Biochemist: This HTH cro/C1-type domain-containing protein from Eubacteriales mixes positively charged side chains with aromatic and aliphatic ones on a small helical surface. How can an antibody Fv satisfy both the charges and the nonpolar patches?

The target is MVIVLVDYVGIIKARRKKFGYSQYKMAALVGITQPFYNEIERGTKKPSLEVFFKICEVLHISVMSEASDDHV

The starting design is VH: EVQLLESGGGLVQPGGSLRLSCAASGFTLSSYFMAWVRQAPGKGLEWVSLLIVGGDRTYYADSVKGRFTISRDNSKNTLFLQMNRLRVEDTAVYFCVRDPVYSPGIAPLWGRGTLVTVSS VL: DIQMTQSPSTLSASVGDRVTMTCRASQTVDDDLAWYQQKPGKAPKLLIYQVSNLESGIPSRFSGSGSGTEFTLTISSLQPDDVATYYCQQEFSGPTFGLGTKVEIK

Predicted structure:
């Protein structure tokens, strides 16, 4: 239930490139401006939880799988 | 067959208006990003407008903001470009483009284009 | 707007030659650069996306390289079918195209 993502910037960028999405297209899919998306991808601004989940949805990133794994 | 067919081009005087249509067949237009790209005779390509998938969000090049409106009619599977206050520099072939945002590596689908001539 | 400057504007070469053309952006476009081929009377065709990824169905003699502000399209061995105008396009911000490089056979 708790979403813990320490270094999501690198994951997001790599997945976007794997999908072949430009920043312009990515920002449009997420519903934010391209300058704001660029700040998120560079790590200089934090997305809201809603924006973060939308990014993960667009890129097919599972945020619950890491939070649900016990290290036991 | 998957295709795009533009229509509605023609000769118009400066200050006039035209409405371009782009009929889509073989796919559901509302499931894709749709765009207009233009090319003045003997010149390069210029991005004009984008309509995002599933929503009513639109983007425009600075050169056409406030004058052009992109829209769609889902019941007719047709994309439109309403062009108002036309200028001579708007003379171009206008292409309708499906921008495949869901599947990396799939090329955009382009129509054949429709010519708009703005001349006195 | 990010301006895209292509050079040369026209390039003449013989069949079999290695052909190189360049595209320069007025500011960084990261890796959000595509190359299109357009033949007269036809719609543009995507060749390469994200600088160097060859689109499906495009011959392997086409390749792209570069980053940031300077990019190159290369045809390793020019064929008659490659006579066309080539455009670069950035998609980092509001998309813009270069003015094109026209490729001819001598």
């Amino acid at each position: 239930m708790v979403i813990v993502l320490v270094d999501y910037v690198g994951i997001i960028k790599a997945r976007r490139k794997k999908f072949g999405y430009s920043q312009y297209k990515m920002a449009a899919l997420v519903g934010i401006t391209q300058p704001f998306y660029n700040e998120i991808e560079r790590g200089t601004k934090k997305p809201s939880l809603e924006v973060f989940f939308k990014i993960c949805e667009v890129l097919h990133i599972s945020v619950m799988s890491e939070a649900s794994d016990d290290h036991v | 067959e998957v295709q795009l067919l533009e229509s509605g081009g023609g000769l118009v005087q400066p200050g006039g208006s035209l409405r371009l249509s782009c009929a889509a067949s073989g796919f559901t237009l509302s499931s894709y990003f749709m765009a207009w790209v233009r090319q003045a005779p003997g010149k390069g390509l210029e991005w004009v407008s984008l309509l995002i998938v599933g929503g009513d969000r639109t983007y425009y090049a600075d050169s056409v903001k406030g004058r052009f409106t992109i829209s769609r009619d889902n019941s007719k599977n047709t994309l439109f470009l309403q062009m108002n206050r036309l200028r001579v520099e708007d003379t171009a072939v206008y292409f309708c483009v499906r921008d495949p945002v869901y599947s990396p590596g799939i090329a955009p689908l382009w129509g054949r284009g429709t010519l708009v001539t703005v001349s006195s | 707007d990010i301006q895209m400057t292509q050079s040369p504007s026209t390039l003449s070469a013989s069949v079999g030659d290695r052909v190189t053309m360049t595209c320069r952006a007025s500011q960084t476009v990261d890796d959000d650069l595509a190359w299109y081929q357009q033949k007269p009377g036809k719609a543009p065709k995507l060749l390469i996306y994200q600088v160097s990824n060859l689109e499906s169905g495009i011959p392997s003699r086409f390749s792209g390289s570069g980053s940031g502000t300077e990019f190159t399209l290369t045809i390793s061995s020019l064929q008659p079918d490659d006579v066309a105008t080539y455009y670069c396009q950035q998609e980092f911000s509001g998309p813009t195209f270069g003015l094109g490089t026209k490729v001819e056979i001598k």

Structural biologist: Initially, light-chain D30, D31 and D32 pair with target K13, K17 and R16, and heavy-chain D99 with K25. Both chains surround target Y24, while heavy-chain F33 covers A28 and L29. Numbering is sequential along each chain. All structures and effects here are computed, not measured.

Biochemist: True or false: the candidate with heavy-chain R57Y/Y102A and light-chain P95L is predicted to bind less tightly than the start.

Structural biologist: True. In CDR-H2, Y57 gives up the arginine's contact with target G31 and only grazes A28. A102 rests against target Y21 and L95 stays on Y24, but light-chain D31 loses its packing against K17.

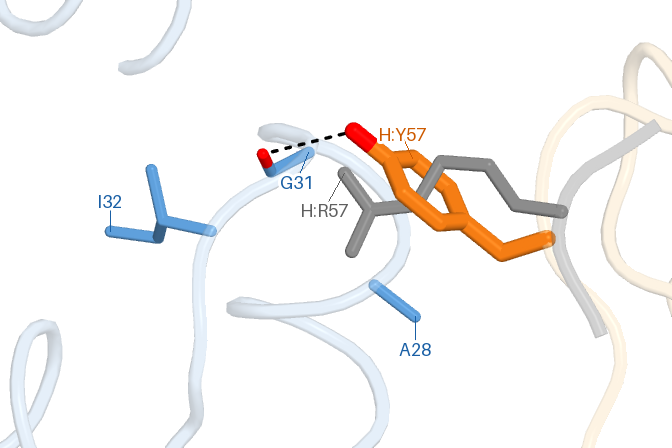
Heavy-chain R57Y near target A28, G31 and I32, with the old side chain gray, the new orange and target residues blue. In every panel, a dashed line is a polar contact in that particular model; only those that persist from model to model count as bonds in the text.

Biochemist: In what direction, if any, would light-chain D30P/S93D move predicted binding?

Structural biologist: Downward. Proline in CDR-L1 cannot keep the salt bridge to target K13. That loss probably outweighs D93 settling against target Q34 and light-chain D31 gaining a bridge to R16.

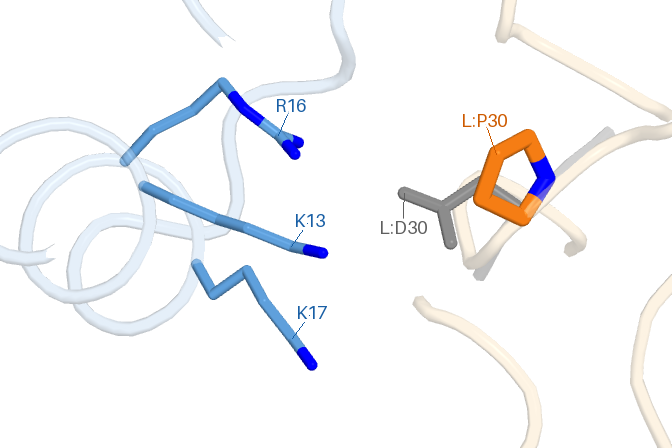
Light-chain D30P with target K13, R16 and K17.

Biochemist: Is heavy-chain F33L with light-chain G94P a predicted improvement or a regression?

Structural biologist: A regression. Leucine in CDR-H1 keeps target L29 but trades A28 for K25, while P94 adds packing against Y24. A flat ring may cover this helix better, though the two mutations cannot be separated.

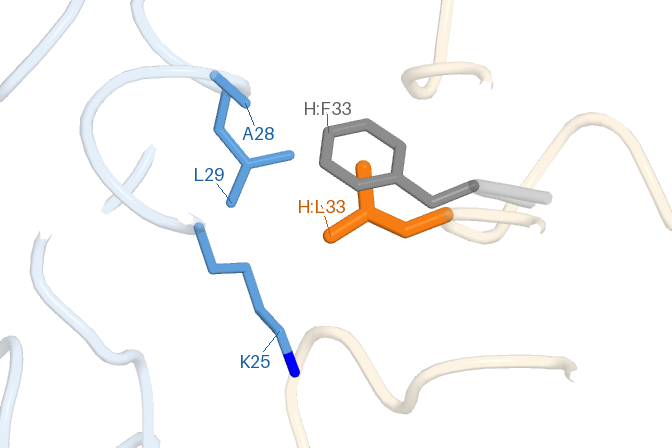
Heavy-chain F33L with target K25, A28 and L29.

Biochemist: Would heavy-chain F33W/D99E with light-chain D32G/S93P bind less well in the model?

Structural biologist: Yes, far less well, and no reliable complex emerges. Glycine removes the acid that paired with target R16, glutamate lengthens K25's partner, and tryptophan adds bulk by L29. Any could be responsible, as could the proline.

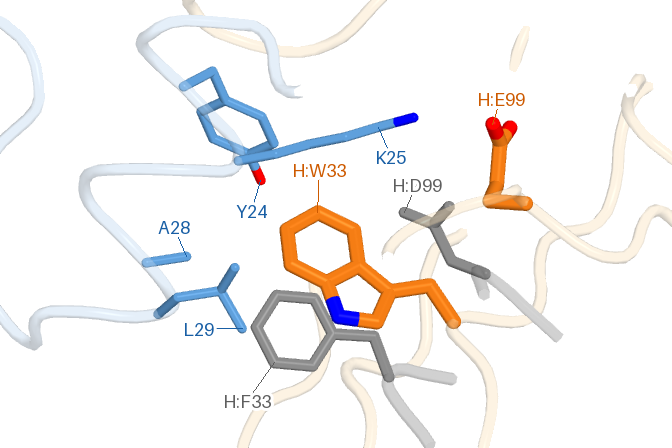
Heavy-chain F33W/D99E with target Y24, K25, A28 and L29.

Biochemist: Would heavy-chain F33H with light-chain F92T/S93P change predicted binding?

Structural biologist: Yes, it is far weaker, and the placement is uncertain. Two phenylalanines become smaller and more polar: F33, which covered target A28 and L29, and F92, which lay against Q23 and N38. Lost nonpolar surface is a plausible cause.

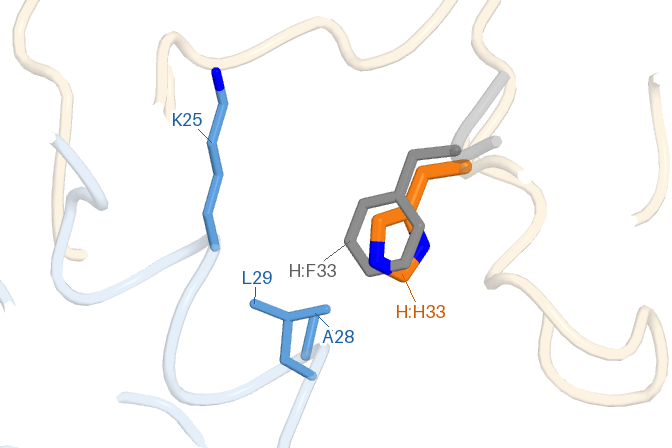
Heavy-chain F33H, laid onto the earlier design's pose, with target K25, A28 and L29.

Biochemist: With heavy-chain F33M/P104E and light-chain D32S, is the Fv expected to hold on as well?

Structural biologist: No, less well. S32 loses the salt bridge to target R16 and the hydrogen bond to Q23's backbone. E104 abandons the proline's contact with target F19, and methionine, like leucine, swaps A28 for K25.

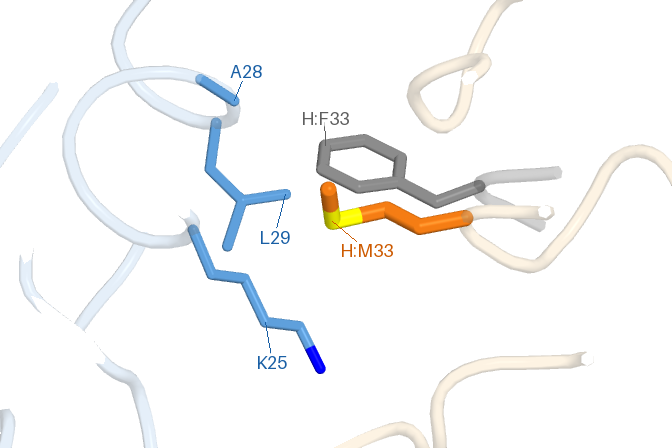
Heavy-chain F33M with target K25, A28 and L29.

Biochemist: True or false: heavy-chain R57H/Y59D/P104Y with light-chain S93K is predicted to bind less tightly.

Structural biologist: False; it binds more tightly and becomes the working design. Where tyrosine lay against target Y24 and A28, D59 hydrogen-bonds to Y24, a natural pairing of carboxylate and phenol. K93 moves onto target Q34. H57 and Y104 make only glancing contacts, but heavy-chain S103 takes over F19 and light-chain D30 adds a bridge to R16. No single mutation can claim the gain.

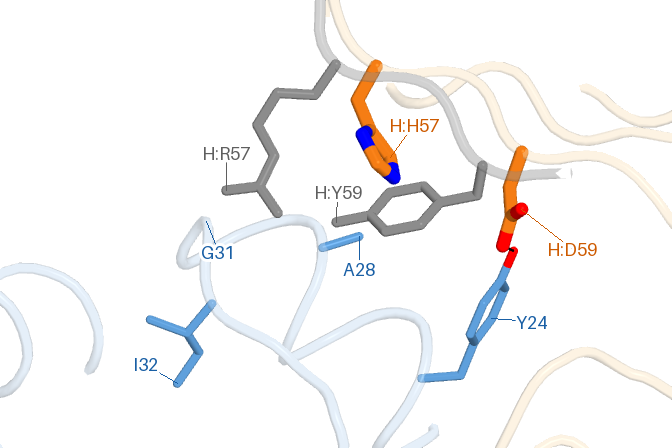
Heavy-chain Y59D/R57H with target Y24, A28, G31 and I32.

Biochemist: Which way would heavy-chain Y102L with light-chain E91D move predicted binding?

Structural biologist: Down. In CDR-H3, leucine only skims target G20, where the tyrosine had settled. The shorter acid in CDR-L3 gains a hydrogen bond to target S22, but lacks the glutamate's bridge to K25 and packing against Y24.

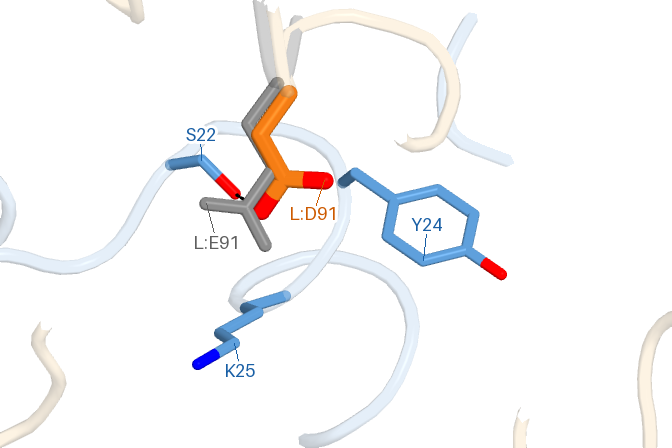
Light-chain E91D with target S22, Y24 and K25.

Biochemist: Does the model make heavy-chain D59Y/Y102D/S103D with light-chain D30S an improvement or a regression?

Structural biologist: A large regression, with no trustworthy arrangement. The mutations remove the acids serving target Y24, K13 and R16, and put adjacent charges where F19 and G20 were contacted, a patch probably ill suited to carboxylates.

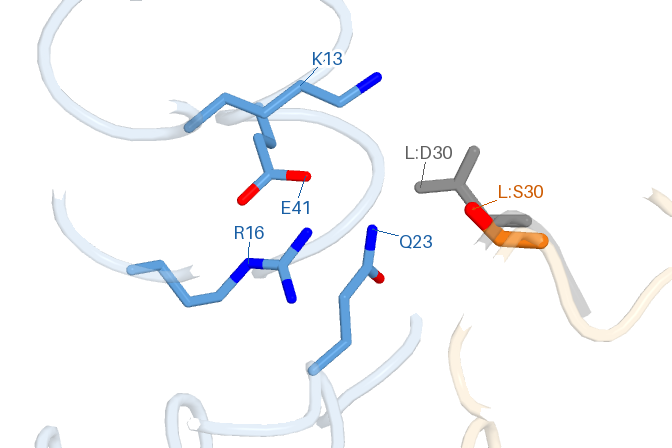
Light-chain D30S with target K13, R16, Q23 and E41.

Biochemist: Would light-chain E91D/G94P be expected to bind less well than the working design?

Structural biologist: No, better, and both mutations carry forward. D91 now hydrogen-bonds to target S22 while keeping the K25 bridge. Proline presses against Y24, which glycine hardly reached, and light-chain K93 gains a hydrogen bond to Q34. Each mutation appeared earlier in a losing candidate, so context seems to matter; proline may stiffen the loop in a shape that suits the shorter acid.

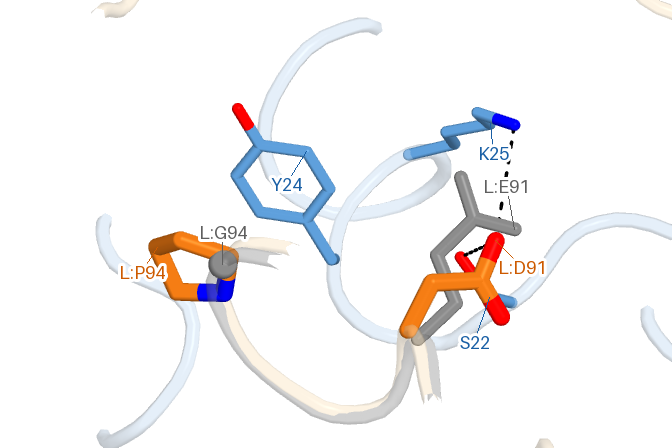
Light-chain E91D/G94P with target S22, Y24 and K25.

Biochemist: Would heavy-chain D59Y with light-chain K93S/P94G make any difference to predicted binding?

Structural biologist: Yes, it is much weaker. These reversions remove the hydrogen bonds to target Y24 and Q34 and the proline's packing against Y24. Tyrosine regains A28, apparently a poor exchange. This supports the three positions as a group.

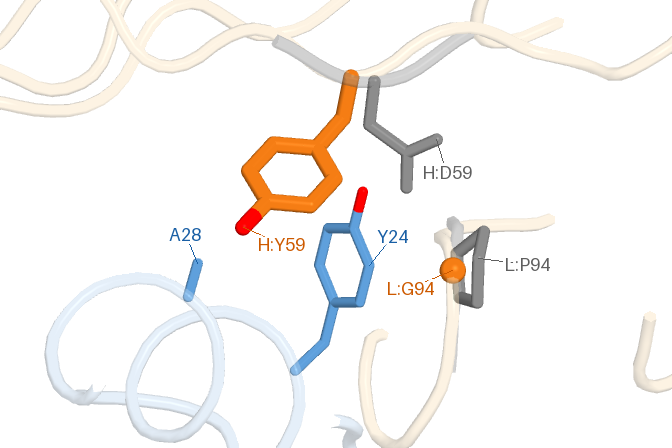
Heavy-chain D59Y and light-chain P94G with target Y24 and A28.

Biochemist: Does heavy-chain L50N with light-chain D31E/D91G still hold on as well in the model?

Structural biologist: No, far less well. G91 retains backbone hydrogen bonds but loses the side-chain links to target S22 and K25, the likeliest cost. E31 still bridges to K17, though without the packing, and N50 stays against Y24 and adds a hydrogen bond.

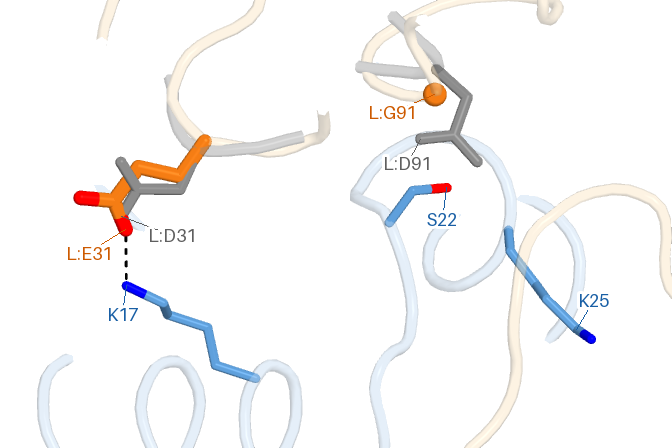
Light-chain D91G/D31E with target K17, S22 and K25.

Biochemist: True or false: heavy-chain I52V/V53A/G55S is predicted to bind less tightly.

Structural biologist: False; it binds more tightly and is the new working design. V52 nestles against target A28 and L29, where isoleucine only brushed A28, and heavy-chain F33 gains Y21. Smaller side chains may let CDR-H2 sit closer. A53 remains marginal and S55 makes no lasting contact, so their roles are unclear.

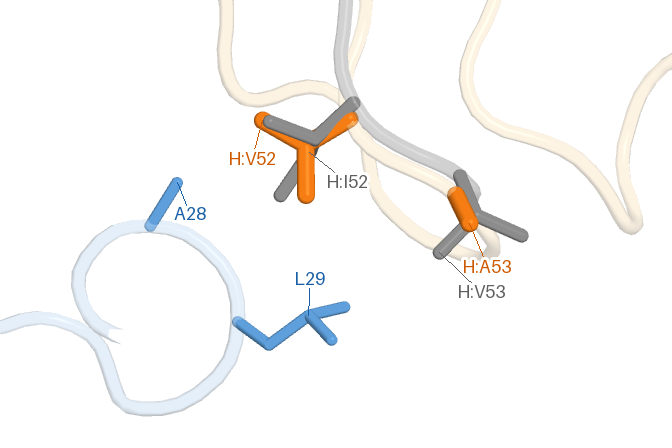
Heavy-chain I52V/V53A with target A28 and L29.

Biochemist: Where would light-chain D30S/D91W take predicted binding?

Structural biologist: Steeply downward. Serine forfeits the bridges to target K13 and R16, and tryptophan the bridge to K25. The indole lies against S22 and Y24, but packing seems unable to replace the lost charge pairing.

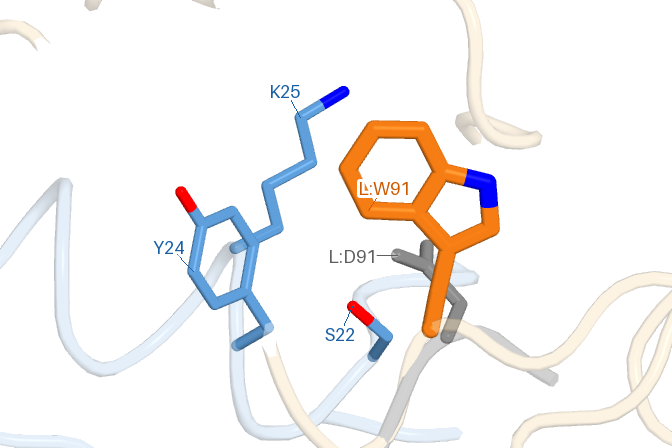
Light-chain D91W with target S22, Y24 and K25.

Biochemist: Is heavy-chain F33W/L50F with light-chain F92R a predicted improvement or a regression?

Structural biologist: A severe regression, and the model cannot dock it convincingly. Larger rings may crowd target Y24, K25 and L29, while arginine replaces the ring against Q23, Q34 and N38 and brings positive charge toward an already basic site.

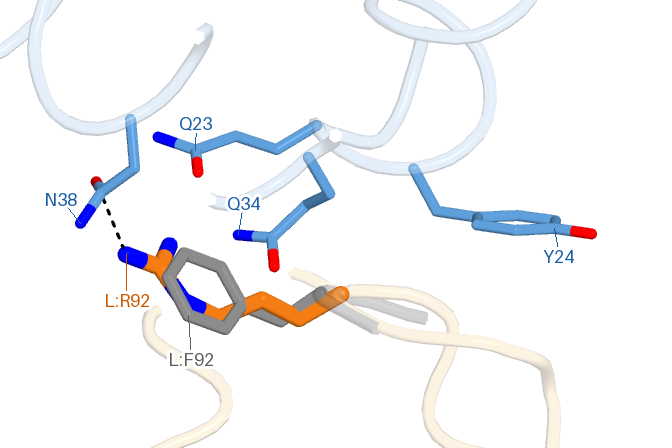
Light-chain F92R with target Q23, Y24, Q34 and N38.

Biochemist: Would heavy-chain V52M/S103V with light-chain K93Y be expected to bind less well?

Structural biologist: Yes, much less well. V103 loses the serine's backbone hydrogen bond to target K18 and its contact with F19. Y93 touches Q34 without the lysine's hydrogen bond. Methionine keeps A28 and L29, so its contacts reveal no penalty.

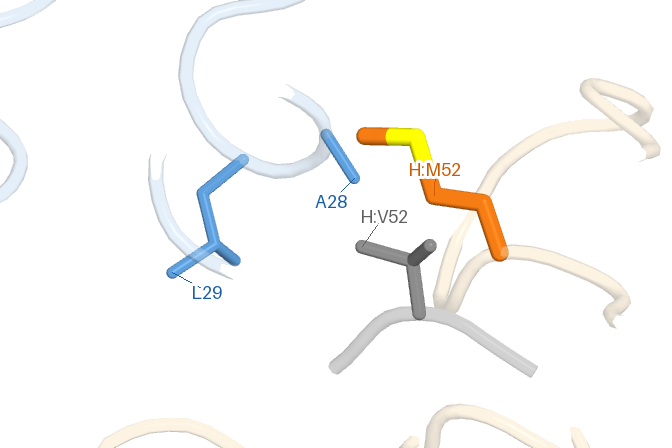
Heavy-chain V52M with target A28 and L29.

Biochemist: Which design comes out best overall?

Structural biologist: The one carrying heavy-chain I52V/V53A/G55S/R57H/Y59D/P104Y and light-chain E91D/S93K/G94P. It is predicted to bind far better than the start, with a confidently modelled interface.

Its sequence is VH: EVQLLESGGGLVQPGGSLRLSCAASGFTLSSYFMAWVRQAPGKGLEWVSLLVAGSDHTDYADSVKGRFTISRDNSKNTLFLQMNRLRVEDTAVYFCVRDPVYSYGIAPLWGRGTLVTVSS VL: DIQMTQSPSTLSASVGDRVTMTCRASQTVDDDLAWYQQKPGKAPKLLIYQVSNLESGIPSRFSGSGSGTEFTLTISSLQPDDVATYYCQQDFKPPTFGLGTKVEIK

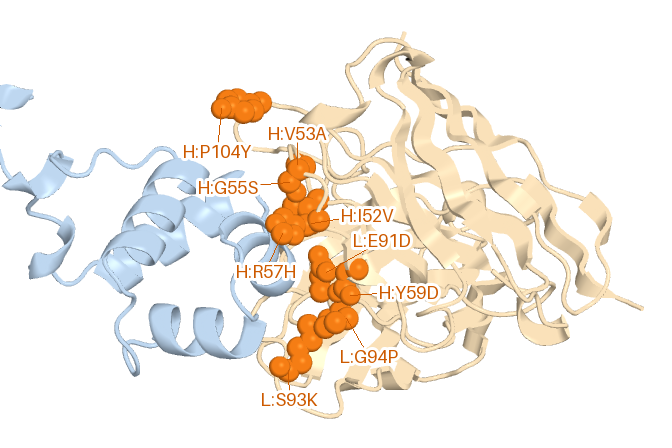
The final complex, with the target pale blue, the binder pale orange and side chains differing from the start as orange spheres.

Biochemist: What does this target want from a binder?

Structural biologist: The predictions favor acids facing its basic residues: light-chain D30, D31 and D32 for K13, R16 and K17, and light-chain D91 with heavy-chain D99 for K25. Target Y24 suits a hydrogen-bonding acid at heavy-chain 59 and compact nonpolar neighbors, namely heavy-chain L50 and light-chain P94 and P95.

They also favor heavy-chain F33 and a small V52 around target L29, heavy-chain Y102 and S103 along K18 and F19, and light-chain F92 with the hydrogen-bond donor K93 by Q34. They disfavor removing the acids, replacing either phenylalanine, or putting carboxylates near F19. Since mutations always came in groups, each individual preference remains an inference.